# Substitutions in an antibody Fv against YhbY

The target is the ribosome assembly RNA-binding protein YhbY from a Porticoccaceae bacterium.

Target sequence: MCTNNISKKYLRSLGHKLKPIVFISKNGLSENIKTEIVDAIERHELIKIKIASNCRVEKSRLSKQICEENNAKLIQEIGSIILIFRSSHNPNPKLSNLLRMRDKT

Starting Fv: VH: EVQLVESGGGLVQPGGSLRLSCAASEITLSDYRMRWVRQAPGKGLEWVSDIFGGGYTLYADSVKGRFSISRDNSKNTMYLQMSDLRAEDTAVYYCARTVFKRGYAMDVWGQGTTVTVSS VL: DIQMTQSPASLSASVGDRVTISCQASQDIGGELNWYQHKPGRAPKLLIFDADKLHTGVPSRFSGSGSGTHFTLTISSLQPEDIATYYCLQDSIGSVTFGGGTKVEIK

This is the structural model for those sequences.
């Protein structure tokens, strides 16, 4: 099955059940947090990131930067949380939120 | 070698306060999600609190509102400020580093510091 | 909250025996489960992460398996130094829960 056919609507429905796994402070993206995002999206493919910013413009800038740097799609944005997606090269079926949740609707 | 050293444990009366410290060597604490875990006498391990590299914090329901986790990056030291202490808070308190690449597994632990809450 | 149920609470086995410890989650956690060894008077030690991956320096007689809600830790040939209490842990952000522990003793 081609991963390019996965709809944003379906990904949002999976994402509803997820909690944030990466947390970004008002101080932005450190190199360690950038590494965490790279590792998280590769491990889980579909992740939520919480951006603790007081400013909507800064949150939007960080969201755009994260997606661009990771070649990820922005699936949803709710308050301080973004849902992003990228297919991994070697998804682990026990860890991928796409694979482990696909048949449990 | 990476080491975590807890301190600040002791005897305190119910309703009292203590501040635990966790000093790190050979790692920068702000790079990691750091954790407090405790074990009451005769009981299992219990998660207490986390602080993320970016400063986001989490607490177990049993300590929420009474405990405050913090970090001083200039001292490379994590703290647990404990207030309104109760008998059930009597435990050995461990600090631990979690490693994101291993699912936030705790790969480095301190030796623990003992807190006793006794009237 | 996710509840973790470990069984048995304690066991006794002979040196060389195969030992299996179970951990059950109240809801699906995929493979997001770790195992720890804890000896009295010492800090806990990481054994297994991501359900089935052996941590560096841990003897190969330890293994983990499972996904979803049911997980096992196996010691293929129990050694005297394996006397300890073993804990599973799940970490769904906002809810970090240990199992109740399994105390392993030598007969």

Binder residues are marked HC (heavy chain) or LC (light chain) and numbered sequentially along each chain; unmarked residues are the target's. All structures and binding outcomes here are computed, not measured.

The site combines a nonpolar patch at I21 and F23, a helix bearing N32, E36, D39, A40 and R43, and a loop bearing K94 and L95. HC mainly covers the patch and helix, while LC reaches the patch, R43 and the loop. Each mutant is built on the template, the best design so far.

## Mutant 1: LC G31D

LC G31, in CDR-L1, forms a backbone-to-backbone hydrogen bond with K94. Applied to this binder, LC G31D is predicted to be strongly detrimental to binding. The mutant cannot be placed reliably on the target. Such a close backbone approach may leave no room for a side chain, even an acid beside a lysine.

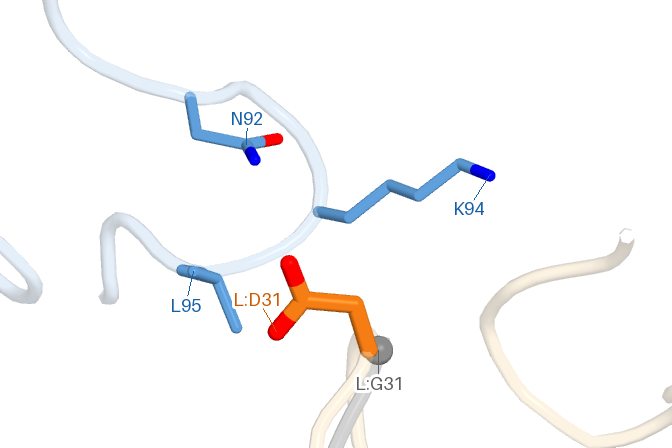
LC G31D overlaid on the template pose near N92, K94 and L95, with the old side chain gray, the new one orange and target residues blue. Throughout, dashed lines are the polar contacts of just the one model drawn; some don't hold up in repeat predictions, and the text doesn't count them.

## Mutant 2: HC F52M, Y56N, Y104W

In CDR-H2, HC F52 rests against F23, and HC Y56 against F23 and K50. HC Y104, in CDR-H3, hydrogen-bonds to the I21 backbone. The prediction places this mutant below the template. Its binding geometry is uncertain. Losing two rings around F23, or the tyrosine hydroxyl near I21, could each contribute.

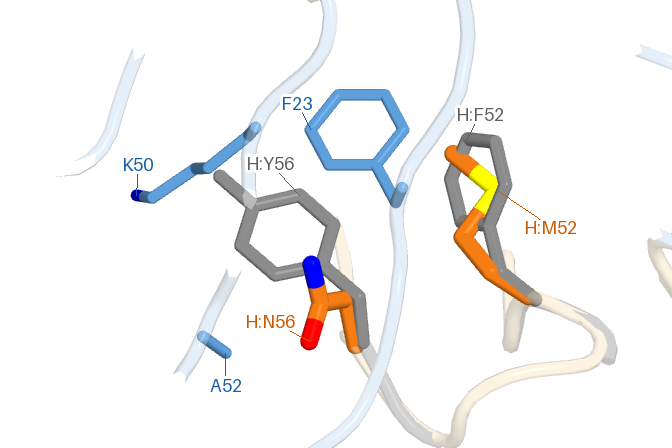
HC Y56N and F52M overlaid on the template pose, with F23, K50 and A52.

## Mutant 3: HC D31R, G54W, F100S

HC D31, in CDR-H1, hydrogen-bonds to N32, and HC G54 grazes S25 and I33. HC F100 lies against I21, E36, D39 and A40. Together, the substitutions reduce predicted affinity. No dependable pose emerges. Serine would give up much nonpolar contact and tryptophan could crowd CDR-H2, but these effects cannot be separated.

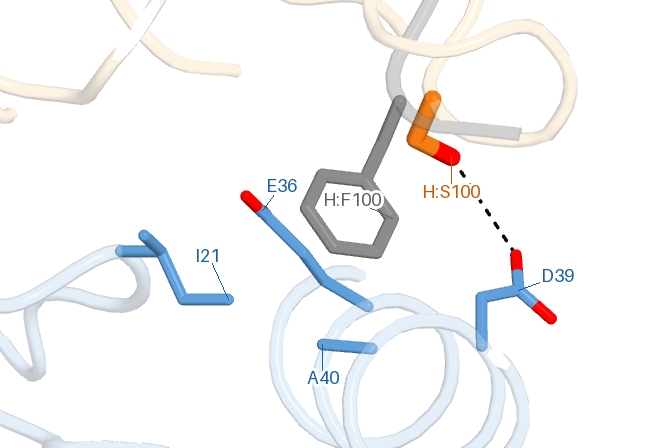
HC F100S with I21, E36, D39 and A40.

## Mutant 4: LC D50A

LC D50, in CDR-L2, forms a salt bridge with R43 and leans on L95. The modelled outcome of LC D50A is a large loss. The Fv has no well-defined placement. Alanine cannot pair with arginine, which suggests that the salt bridge anchors the complex.

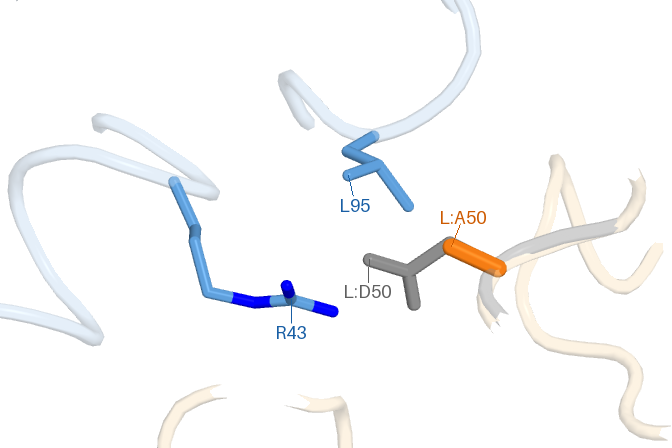
LC D50A overlaid on the template pose, with R43 and L95.

## Mutant 5: LC I93S

LC I93, in CDR-L3, contacts I21 and F23. For the LC I93S variant, predicted affinity rises. Serine only brushes K19, so the contacts do not explain the gain; a smaller residue may let the loop settle more easily. This mutant becomes the template.

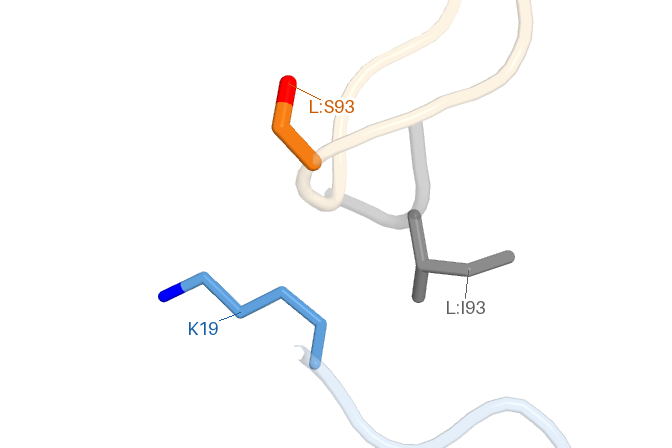
LC I93S near K19, with the previous binder overlaid on the new pose.

## Mutant 6: HC D31S

HC D31 sits against N32 and hydrogen-bonds to it. HC D31S is predicted to be about neutral for binding. Serine keeps a hydrogen bond to N32, and LC S93 gains contact with F23. The charge seems dispensable here. The template keeps aspartate.

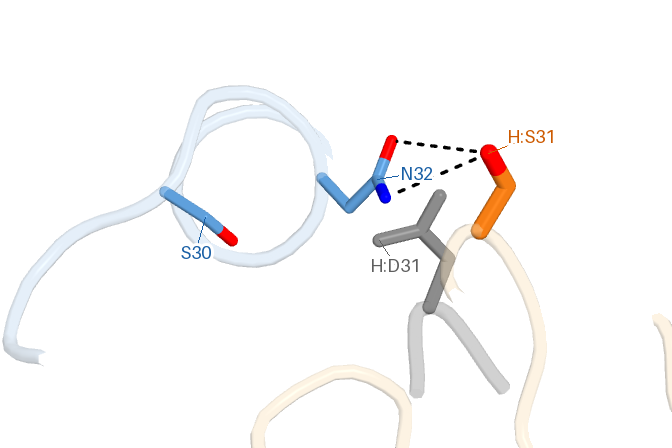
HC D31S with the target's S30 and N32.

## Mutant 7: HC G54A, HC G103R, LC D28G

HC G54 lightly touches S25, and HC G103 lightly touches R43. LC D28 has no stable partner in this template. Modelling puts the combination far below the template. The pose is unresolved. Replacing glycines may strain the loops, and the new arginine could repel R43, but neither cause is isolated.

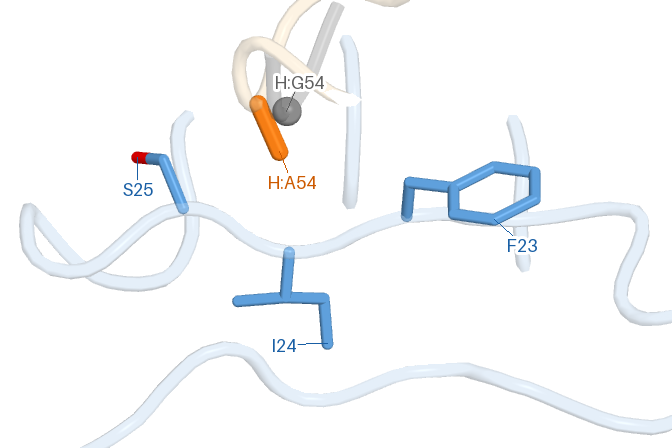
HC G54A overlaid on the template pose, with F23, I24 and S25.

## Mutant 8: HC Y56T, HC F100Y, LC D52N

HC Y56 contacts F23 and K50, HC F100 lies along E36, D39, A40 and R43, and LC D52 forms a salt bridge with K94. These substitutions sharply reduce computed affinity. No trustworthy complex results. The lost ring, added hydroxyl and neutralized acid are all plausible causes.

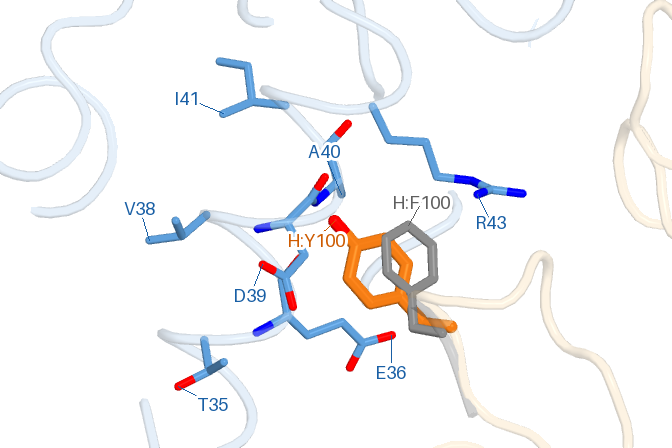
HC F100Y overlaid on the template pose, beside helix residues including E36, D39, A40 and R43.

## Mutant 9: HC F100M

HC F100 presents its ring to E36, D39, A40 and R43. The predicted outcome of HC F100M is a large improvement. Methionine contacts I21 as well as E36, D39 and A40, and its backbone hydrogen-bonds to R43. A flexible nonpolar chain probably fits between I21 and the helix better than a rigid ring. The template now carries LC I93S and HC F100M.

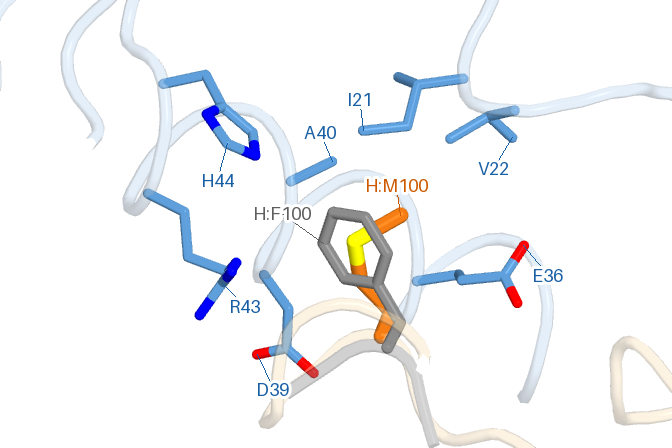
HC F100M among target residues including I21, E36, D39, A40 and R43.

## Mutant 10: HC G54L

HC G54 skims F23 and S25. For the HC G54L variant, expected affinity falls. Leucine contacts S25 and I33, and HC Y104 gains a hydrogen bond to E36, so the loss is not evident from the contacts. This CDR-H2 position may need glycine's backbone freedom, consistent with mutants 3 and 7.

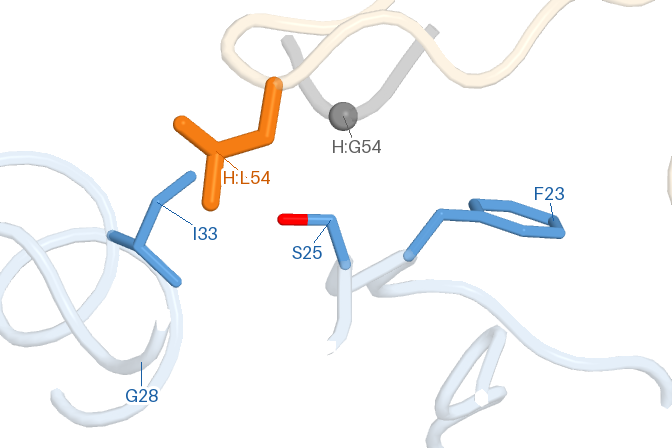
HC G54L with F23, S25, G28 and I33.

## Mutant 11: HC M100R

HC M100 touches I21, E36, D39 and A40, with a backbone hydrogen bond to R43. HC M100R is predicted to be detrimental to binding. Arginine forms a salt bridge with D39 and lies against T35 and E36, but leaves I21, A40 and R43. HC Y104 also loses its bond to I21. An exposed ion pair apparently cannot replace the nonpolar fit.

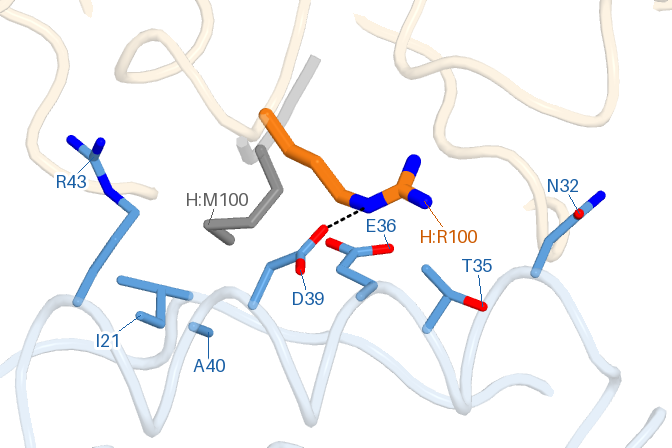
HC M100R among target residues including I21, T35, E36, D39 and A40.

## Mutant 12: LC S95E

LC S95, in CDR-L3, makes no persistent target contact. The calculation places LC S95E roughly level with the template. Glutamate finds no partner either, probably remaining in solvent. The template is unchanged.

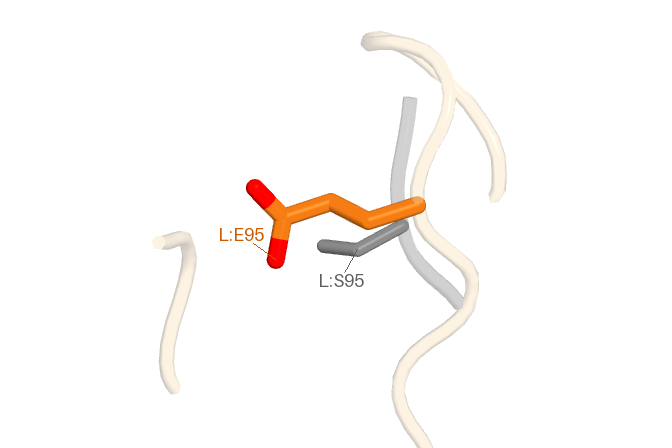
LC S95E, with no target residue near enough to draw.

## Mutant 13: HC F52R

HC F52 rests against F23. The HC F52R substitution reduces predicted affinity. Arginine still contacts F23, and new hydrogen bonds join HC R33 to the I21 backbone and HC Y104 to E36. However, HC Y104 releases I21, and HC M100 loses E36 and R43. The ring may help keep neighboring CDR-H3 seated.

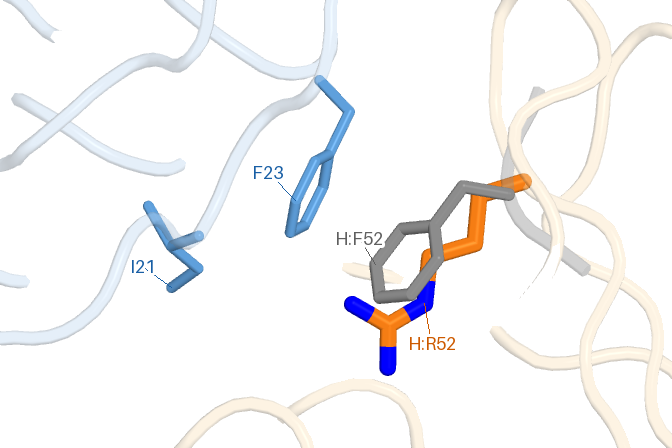
HC F52R with I21 and F23.

## Mutant 14: LC D50Y

LC D50 pairs with R43 and touches L95. The computed outcome of LC D50Y is a large loss. Tyrosine contacts both and hydrogen-bonds to R43, but the pose shifts. Despite new hydrogen bonds elsewhere, HC M100 loses I21 and R43. Since alanine also fares badly, the negative charge is probably what matters.

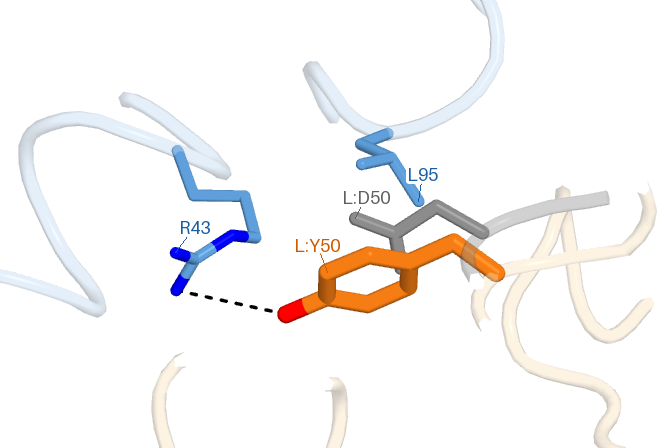
LC D50Y with R43 and L95.

## Mutant 15: HC T98G, HC R102L, LC S95E

HC T98, in CDR-H3, and LC S95 have no lasting target contacts, while HC R102 grazes R43. For this variant, predicted affinity rises. HC G98 makes no steady contact, HC L102 still grazes R43, and LC E95 just reaches K19. LC D28 loses a salt bridge with the target's R100.

The contacts explain little. Because LC S95E alone is about neutral, the HC pair probably contributes, perhaps by freeing the loop or easing repulsion from R43. All three substitutions enter the template.

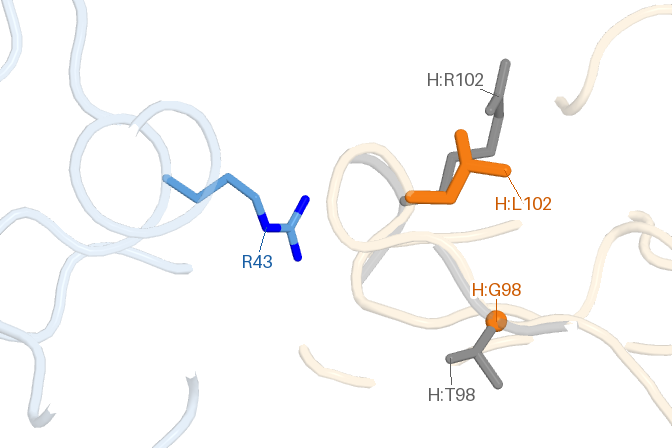
HC R102L and T98G, with R43.

## Mutant 16: HC Y104G

HC Y104 hydrogen-bonds to the I21 backbone. HC Y104G is predicted to be strongly detrimental to binding. Glycine makes no stable target contact, and HC M100 loses D39 and A40, although LC D28 regains the target's R100. Tyrosine likely both anchors CDR-H3 and braces the methionine.

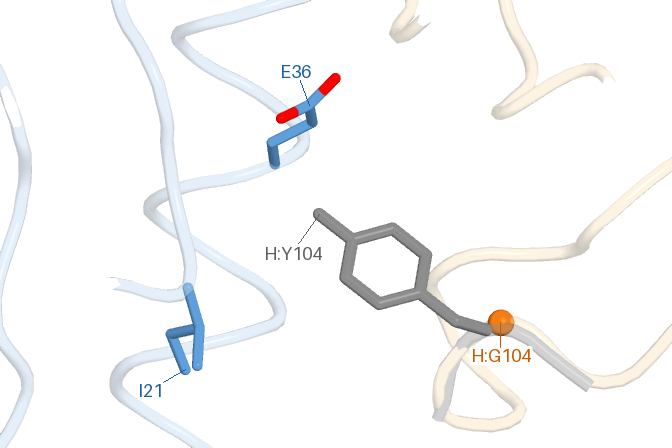
HC Y104G with I21 and E36.

## Final design

The best design is mutant 15, which carries HC T98G, F100M and R102L with LC I93S and S95E. It is predicted to bind far better than the starting Fv, with a confidently modelled interface.

Final Fv: VH: EVQLVESGGGLVQPGGSLRLSCAASEITLSDYRMRWVRQAPGKGLEWVSDIFGGGYTLYADSVKGRFSISRDNSKNTMYLQMSDLRAEDTAVYYCARGVMKLGYAMDVWGQGTTVTVSS VL: DIQMTQSPASLSASVGDRVTISCQASQDIGGELNWYQHKPGRAPKLLIFDADKLHTGVPSRFSGSGSGTHFTLTISSLQPEDIATYYCLQDSSGEVTFGGGTKVEIK

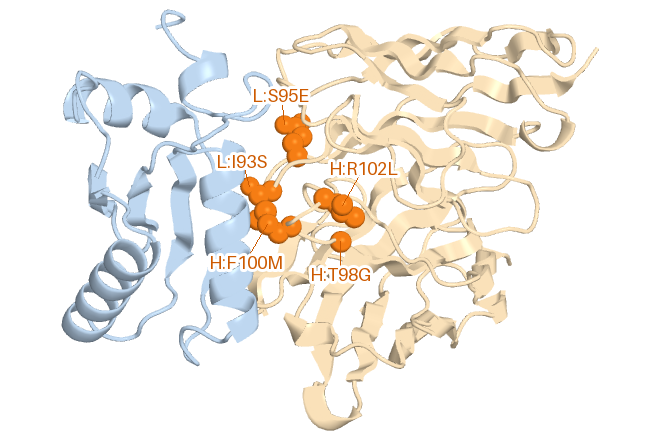
The final complex, with the target pale blue, the binder pale orange and side chains differing from the start as orange spheres.

## What the predictions favor

At the center, the predictions favor flexible, nonpolar methionine at HC 100, between I21 and the E36–A40 stretch of helix. Beside it, tyrosine at HC 104 bonds to the I21 backbone. Aromatic HC F52 and Y56 cover F23, though HC Y56 is only ever changed in combination.

The target's basic residues are met by LC acids. LC D50 with R43 has the clearest support, and the final model also pairs LC D52 with K94, LC E32 with R100 and LC D28 with K104. Glycine is preferred at LC 31 and HC 54, and serine over isoleucine at LC 93. HC 31 tolerates serine, and LC 95 glutamate.

The predictions argue against neutralizing LC D50, adding side chains at those two glycines, removing the HC Y104 side chain, or placing arginine at HC 52 or 100. New contacts tend not to pay when they unseat CDR-H3 from I21 and the helix.